The starting design is a nanobody set against the polyhydroxyalkanoic acid system protein of Sandaracinomonas limnophila. Its CDR3 loop and framework lie along the target's first helix, while CDR2 reaches toward a later helix and a neighbouring strand and loop.

Target sequence: MEMKAKEVINYIGELRKKVIEKYSDSEYLIEIEWNGAIQAHSIKFGMDYSTQELEMILPIVWERGAEKAGQKLQILLEQYQKQNGYLKG

Starting nanobody: QVQLVESGGGLVQAGGSLRLACIASGRTSSIDIMAWFRQAPGKEREFVAAIDIGFGVTYYGESVKGRFTISRDNAKNTVYLQMNRLKPEDTAVYFCAAFRFVKDSSGNEDIEEFWGQGTQVTVSS

All structures here are computed, and each verdict rests on a prediction about the interface, not on measured affinity. Numbering runs sequentially along each chain, without an antibody scheme. Target residues are marked as such, and all others are the binder's. Each step edits the template, the best design so far.

Step 1. What follows from Phe55 to Arg, Phe99 to Ile, Glu109 to Ser and Ile111 to Glu? Phe55 fills a nonpolar patch around target Trp34, Ile38 and Leu73. Phe99 and Ile111 touch target Ile9, and Glu109 pairs with target Lys17.

Result: Predicted binding is reduced, and no reliable pose emerges. Placing charges against nonpolar surfaces may be costly.

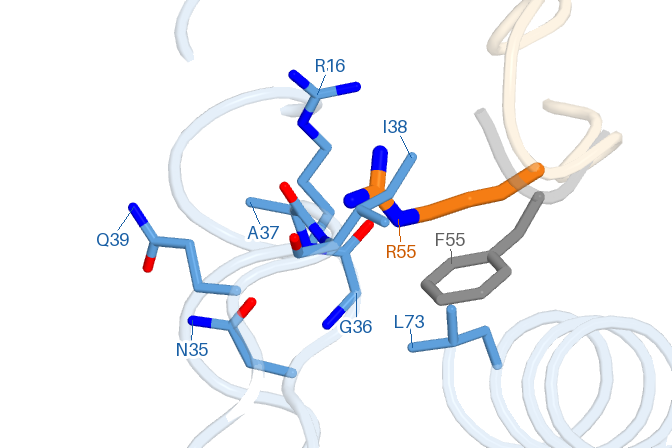
Phe55 to Arg, overlaid on the template's pose near target Ile38 and Leu73, with the old side chain gray, the new orange and target residues blue. The close-ups each come from a single predicted structure, whose polar contacts are dashed; only those that persist from model to model count as bonds in the text.

Step 2. How do Phe55 to Gly, Tyr59 to Arg, Phe99 to Leu and Ile111 to Leu fare? Tyr59 rests on target Ile12 and Leu77, and the others hold the nonpolar contacts just described.

Result: The calculation strongly disfavors them and cannot place the binder with confidence. Removing three aromatic rings at once probably sacrifices too much packing.

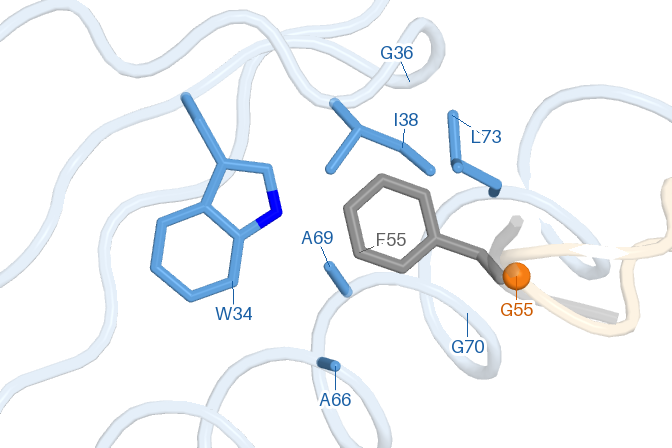
Phe55 to Gly, overlaid on the template's pose near target Trp34, Ile38 and Leu73.

Step 3. What about Phe55 to Tyr with Phe101 to Gly? Phe55 occupies its patch, and Phe101 lies across target Ile9, Gly13 and Arg16.

Result: The modelled interface deteriorates. Tyr55 keeps target Ile38 and Leu73 but loses Trp34, and Gly101 makes no lasting contact. Having no side chain, glycine likely leaves the first helix less covered.

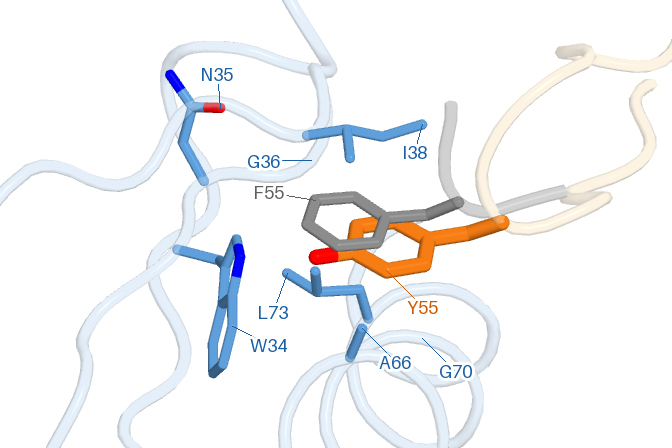
Phe55 to Tyr beside target Trp34, Ile38 and Leu73.

Step 4. What if Phe55 to Tyr comes with Asp32 to Asn, Gly54 to Ala and Val102 to Gly? Asp32, in CDR1, forms a salt bridge with target Arg16, Gly54 grazes target Ile38, and Val102 has no steady partner.

Result: Predicted binding is essentially unchanged, so the template stays. Asn32 gives up the salt bridge, while Tyr55 hydrogen-bonds to the backbone of target Gly36, which may offset lost packing.

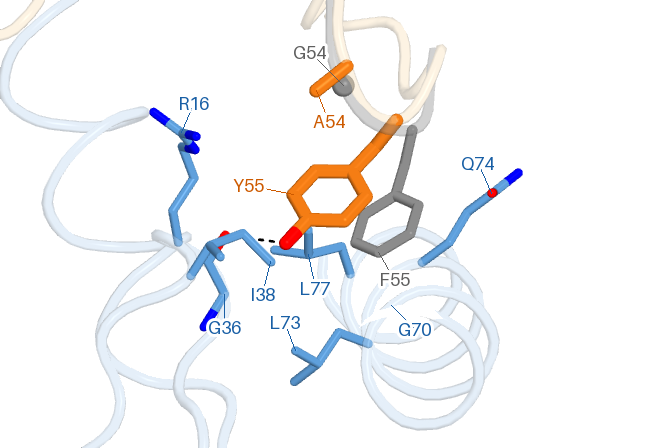
Phe55 to Tyr and Gly54 to Ala near target Gly36 and Leu73, with the old binder overlaid on the new pose.

Step 5. Where do Gly54 to Asn, Phe55 to Ser, Tyr59 to Leu and Asp110 to Glu lead? The first three sit in CDR2, by target Ile38 and Ile12, and Asp110 pairs with target Lys6.

Result: The calculation finds little difference, and the template stands. Ser55 retains only target Ile38, Leu59 touches target Ile12 and Gln81, and Glu110 disengages. Asn54 meets target Ile38 and hydrogen-bonds to the backbone of target Ala37, perhaps compensating for the missing ring.

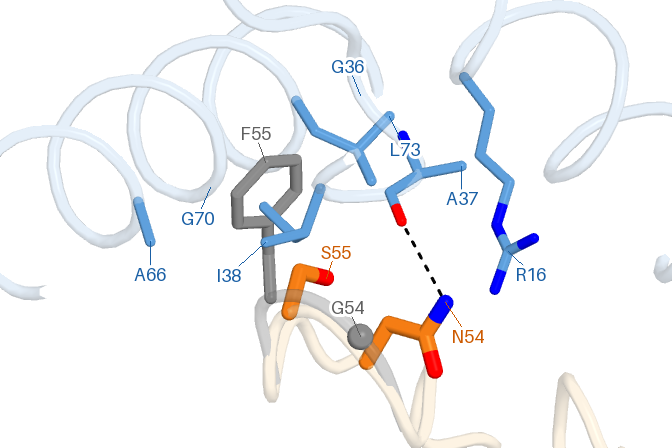
Phe55 to Ser and Gly54 to Asn near target Ala37 and Ile38.

Step 6. What comes of Asp32 to Glu, Val57 to Thr, Tyr59 to Asn and Ile111 to Glu? Besides the partners of Asp32 and Tyr59, this involves target Gly70, Leu73 and Gln74 under Val57, and target Lys6, Ile9 and Asn10 under Ile111.

Result: These edits are expected to reduce affinity. Glu32 keeps the salt bridge and Asn59 hydrogen-bonds to target Gln81, but Thr57 leaves target Leu73 and Glu111 leaves target Ile9. That lost nonpolar contact is a plausible cause.

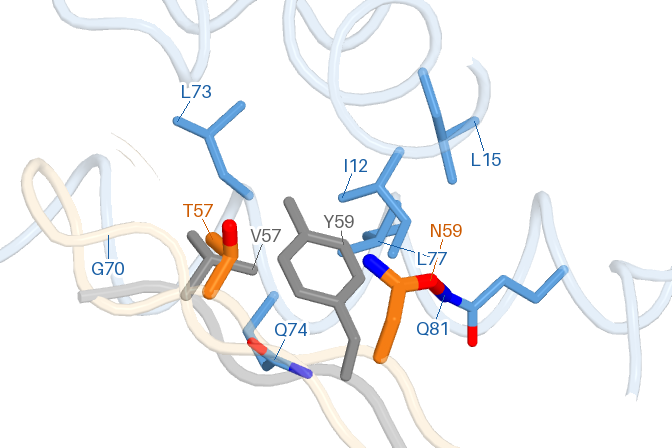
Tyr59 to Asn and Val57 to Thr near target Leu73, Leu77 and Gln81.

Step 7. How does the design respond to Ile33 to Tyr and Tyr59 to Leu? Both residues touch target Ile12, with Ile33 also on target Ile9 and Tyr59 on target Leu77.

Result: Predicted binding is reduced. Tyr33 adds target Arg16, and Leu59 trades target Leu77 for Leu87. Phe101 loses target Arg16 and Thr58 its side-chain bond to target Gln74, so the bulkier Tyr33 may be unsettling its neighbours.

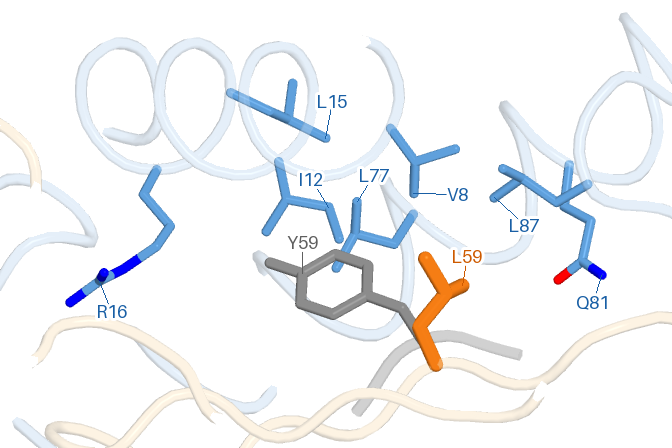
Tyr59 to Leu near target Ile12, Leu77 and Leu87.

Step 8. What happens with Thr58 to Gln, Tyr59 to Trp, Phe101 to Arg and Asp110 to Tyr? Thr58 hydrogen-bonds to target Gln74 through both backbone and side chain, and the others contact target Ile12, Arg16 and Lys6, respectively.

Result: The set is disfavored by the calculation. Trp59 packs more widely, but Gln58 keeps only the backbone bond and Tyr110 loses its partner. Arg101 pairs with target Glu14 yet approaches target Lys17, where repulsion may add to the cost.

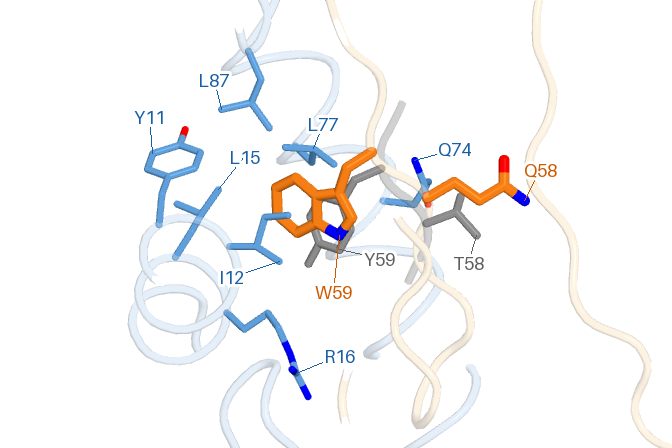
Tyr59 to Trp and Thr58 to Gln near target Leu15, Gln74 and Leu87.

Step 9. What of Tyr59 to Arg, Phe99 to Leu, Phe101 to Asp and Ile111 to Leu? Tyr59 covers target Ile12 and Leu77, and the three CDR3 residues converge on target Ile9.

Result: Predicted binding falls sharply, with no dependable pose. Three edits are shared with step 2, suggesting that something among them is poorly tolerated, possibly arginine's charge amid nonpolar residues.

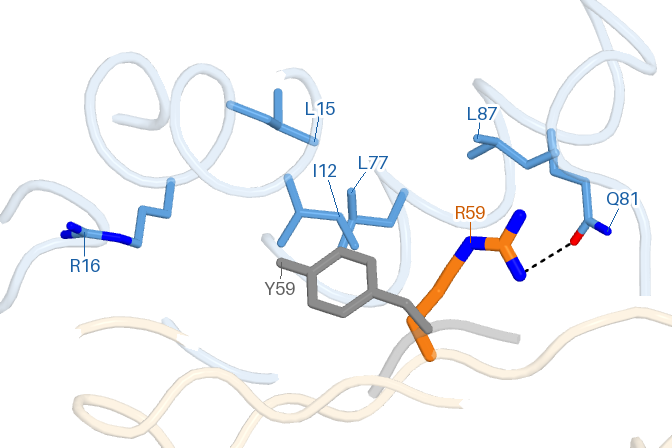
Tyr59 to Arg near target Ile12, Arg16 and Leu77.

Step 10. What do Asp52 to Phe and Thr58 to Ile bring? Asp52 forms a salt bridge with target Arg16, and Thr58 bonds to target Gln74.

Result: The modelled interface deteriorates. Phe52 lies against target Ile12 and Arg16, Ile58 only brushes target Gln81, and Asp32 also loses its salt bridge. Nonpolar bulk seems a poor substitute for these polar links.

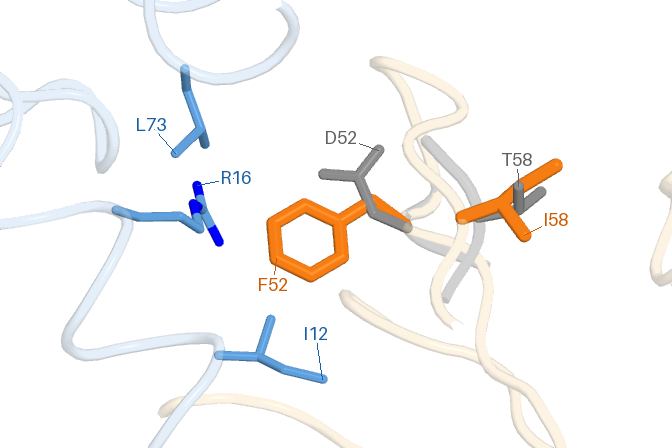
Asp52 to Phe and Thr58 to Ile near target Ile12 and Arg16, with the old binder overlaid on the new pose.

Step 11. And Asp52 to Tyr with Phe55 to Leu? These positions hold target Arg16 and the patch around target Trp34, respectively.

Result: The pair is expected to reduce affinity, and the pose is too uncertain to read. Disturbing a salt bridge and an aromatic contact together may loosen CDR2.

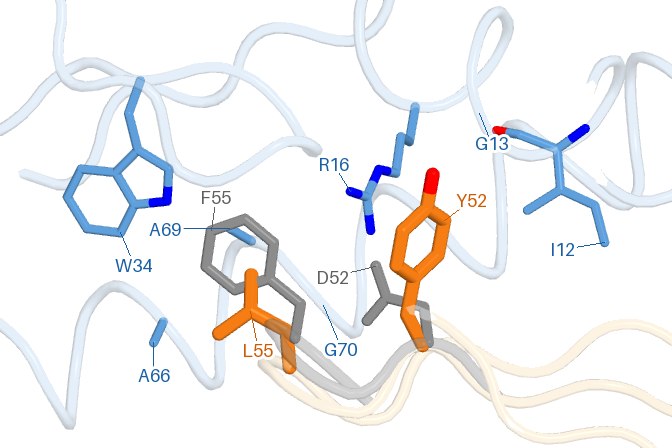
Phe55 to Leu and Asp52 to Tyr, overlaid on the template's pose near target Arg16 and Trp34.

Step 12. What is the effect of Ala50 to Glu, Gly54 to Val, Phe99 to Trp and Glu112 to Asp? Ala50 and Gly54 just graze target Ile12 and Ile38, respectively. Phe99 touches target Ile9, and Glu112 has no steady contact.

Result: Predicted binding is improved, and this becomes the template. Glu50 packs against target Ile12 and forms a salt bridge with target Arg16, which Asp32 releases and Val57 now bonds through its backbone. Val54 meets target Ile38, Trp99 keeps target Ile9, and Asp112 stays free. Gathering CDR2 around the arginine may explain the gain, though no edit is isolated.

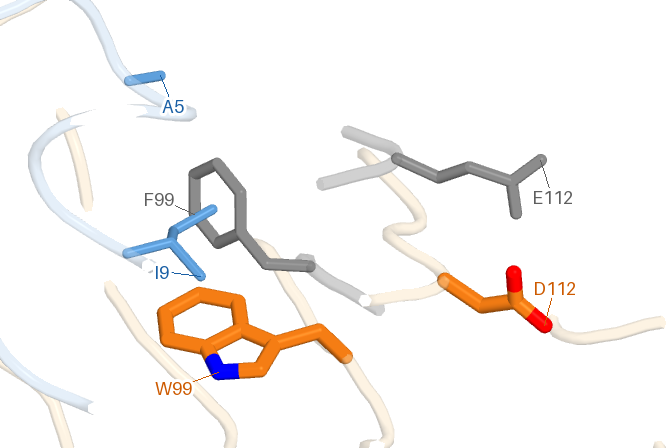
Phe99 to Trp and Glu112 to Asp, with target Ala5 and Ile9.

Step 13. How do Val54 to Arg and Phe55 to Tyr perform? Both residues rest on target Ile38, and Phe55 extends to target Trp34 and Leu73.

Result: They are strongly disfavored by the calculation, which yields no trustworthy pose. Since step 4 tolerated Tyr55, the long, charged Arg54 is a suspect, although the template has since changed.

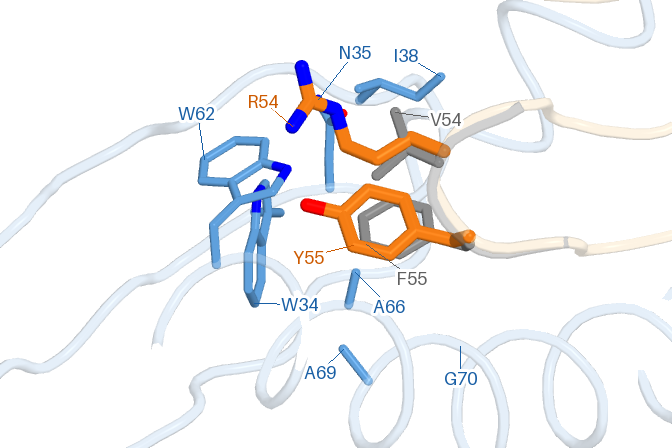
Phe55 to Tyr and Val54 to Arg, overlaid on the template's pose near target Trp34 and Ile38.

Step 14. What follows from Ile53 to Trp and Val102 to Leu? Neither residue, in CDR2 and CDR3 respectively, touches the target steadily.

Result: The modelled interface improves, and both edits join the template. Trp53 only skims target Ile38, Leu102 remains out of contact, and Phe101 picks up target Gly13. These contacts do not clearly explain the gain.

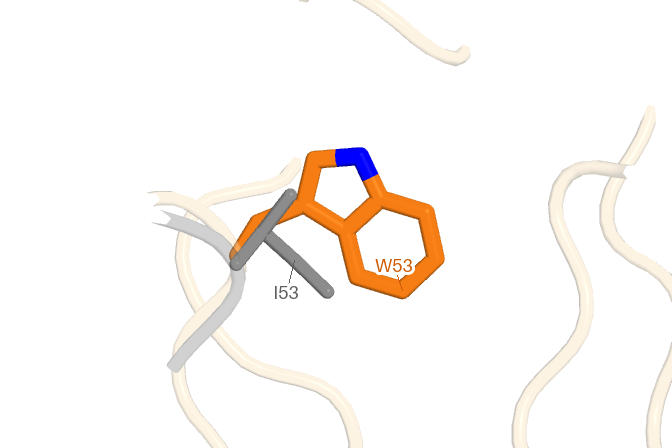
Ile53 to Trp, with no target residue near enough to draw.

Step 15. What about Asp32 to Gln and Phe55 to Leu? Asp32 now just brushes target Ile38, while Phe55 spans its patch.

Result: A large loss of affinity is expected. Gln32 stays marginal, and Leu55 keeps only target Trp34 and Ala66. Leucine is nonpolar too, but apparently lacks the ring's reach across to target Ile38 and Leu73.

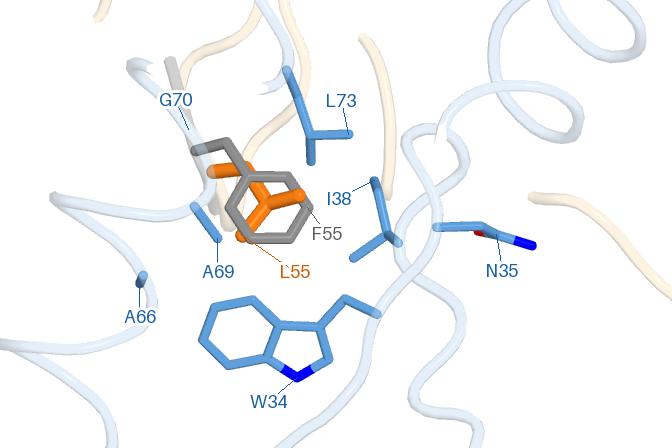
Phe55 to Leu near target Trp34, Ala66 and Leu73.

Step 16. What happens with Phe55 to Met and Thr58 to Leu? The former sits between target Trp34 and Leu73, and the latter bonds to target Gln74.

Result: The modelled interface deteriorates markedly. Met55 keeps much of the patch, but both it and Val57 lose target Leu73. Leu58 has no hydroxyl and retains only the backbone bond. Both losses probably weaken the hold on this helix.

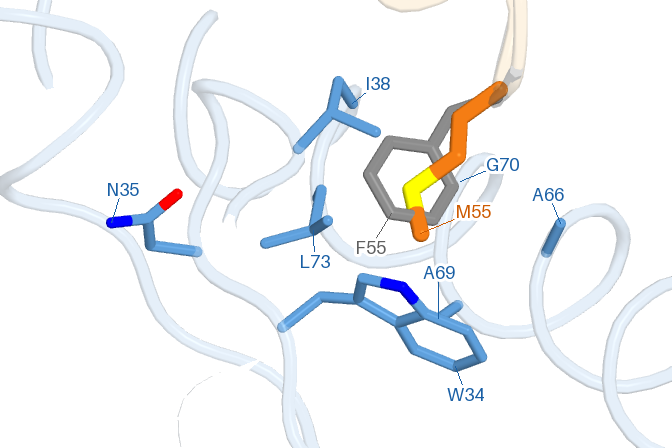
Phe55 to Met near target Trp34, Ile38 and Leu73.

Step 17. Where do Tyr59 to Asn and Glu109 to Gly lead? Tyr59 now contacts target Ile12, Leu15, Leu77, Gln81 and Leu87. Glu109 pairs with target Lys17 but sits near the like charge of target Glu14.

Result: The pair is expected to enhance affinity and enters the template. Asn59 keeps just a hydrogen bond to target Gln81, and Gly109 disengages. Phe37, Trp99 and Phe101 gain target Ile9, Ile12 and Arg16, respectively. Less bulk and repulsion may let the binder settle closer, though Asn59 was part of a disfavored set in step 6.

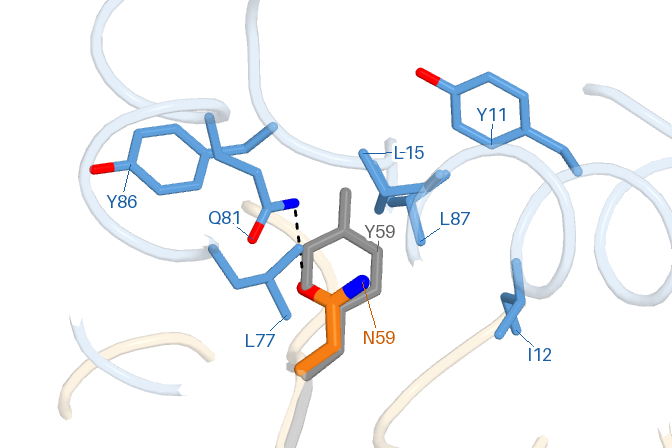
Tyr59 to Asn near target Leu77, Gln81 and Leu87.

Step 18. How do Phe55 to Tyr and Phe101 to Gly fare on this template? Phe55 holds its patch, and Phe101 now spans target Gly13, Arg16, Ala37 and Ile38.

Result: Predicted binding is greatly reduced, and the pose cannot be trusted. The drop exceeds that in step 3, perhaps because Phe101 now links the first helix to the loop.

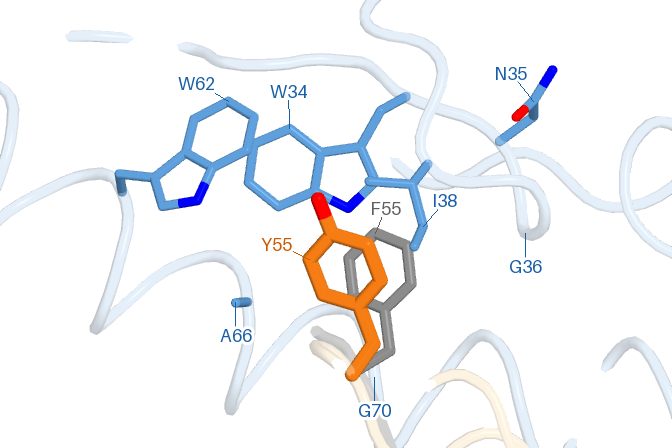
Phe55 to Tyr, overlaid on the template's pose near target Trp34 and Ile38.

Step 19. What comes of Phe55 to Trp and Phe101 to Met? Both rings touch target Ile38, with Phe55 also on target Trp34 and Phe101 on target Arg16.

Result: The calculation disfavors the pair. Met101 preserves the old contacts, whereas Trp55 gains target Ala69 but loses Gly36, Ile38 and Ala66. The larger ring may fit the patch less well.

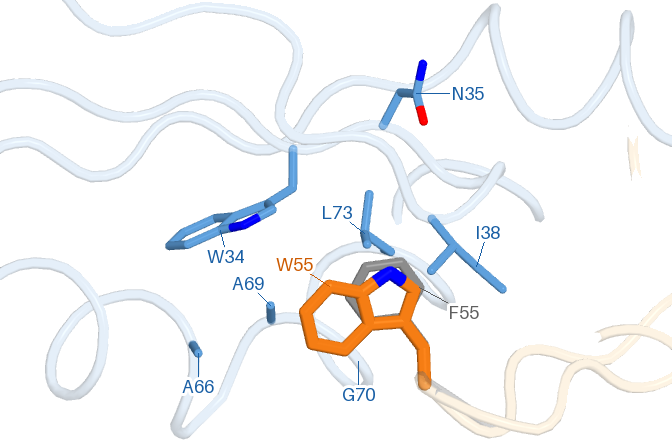
Phe55 to Trp near target Trp34, Ala69 and Leu73.

The best design overall comes from step 17 and carries the edits of steps 12, 14 and 17. Its predicted binding is far better than the start's, and its interface is modelled with confidence.

Final nanobody: QVQLVESGGGLVQAGGSLRLACIASGRTSSIDIMAWFRQAPGKEREFVAEIDWVFGVTNYGESVKGRFTISRDNAKNTVYLQMNRLKPEDTAVYFCAAWRFLKDSSGNGDIDEFWGQGTQVTVSS

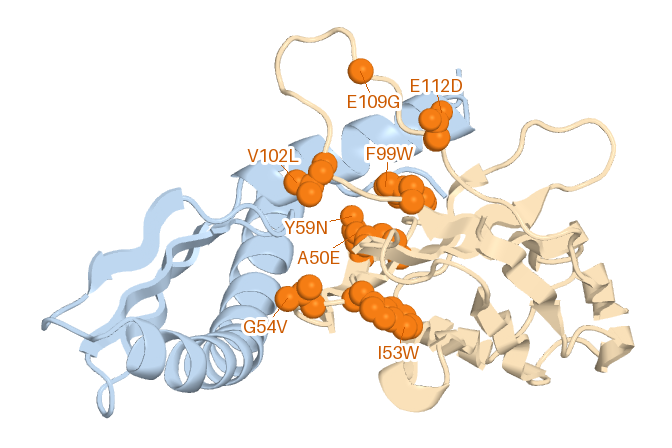
The final complex, with the target pale blue, the binder pale orange and side chains that differ from the start as orange spheres.

The predictions favor nonpolar cover for the target's first helix, where Phe37, Phe47, Trp99, Ile111 and Trp115 meet target Ala5, Val8, Ile9 and Ile12. They favor phenylalanine at 55 in the patch by target Trp34 and Leu73, with Val54 and Phe101 on target Ile38 and Val57 on target Leu73. Among polar contacts, they favor acidic Glu50 and Asp52 around target Arg16, Glu113 at target Lys6, Thr58 bonding to target Gln74, and Asn59 to target Gln81.

Judging from combined edits, the calculation disfavors arginine at 54, 55 or 59, glutamate at 111, aromatic rings at 52, and glycine or charge at 101. No design replacing Phe55 improves predicted binding, and tyrosine or serine there only breaks even, alongside other edits on the starting template.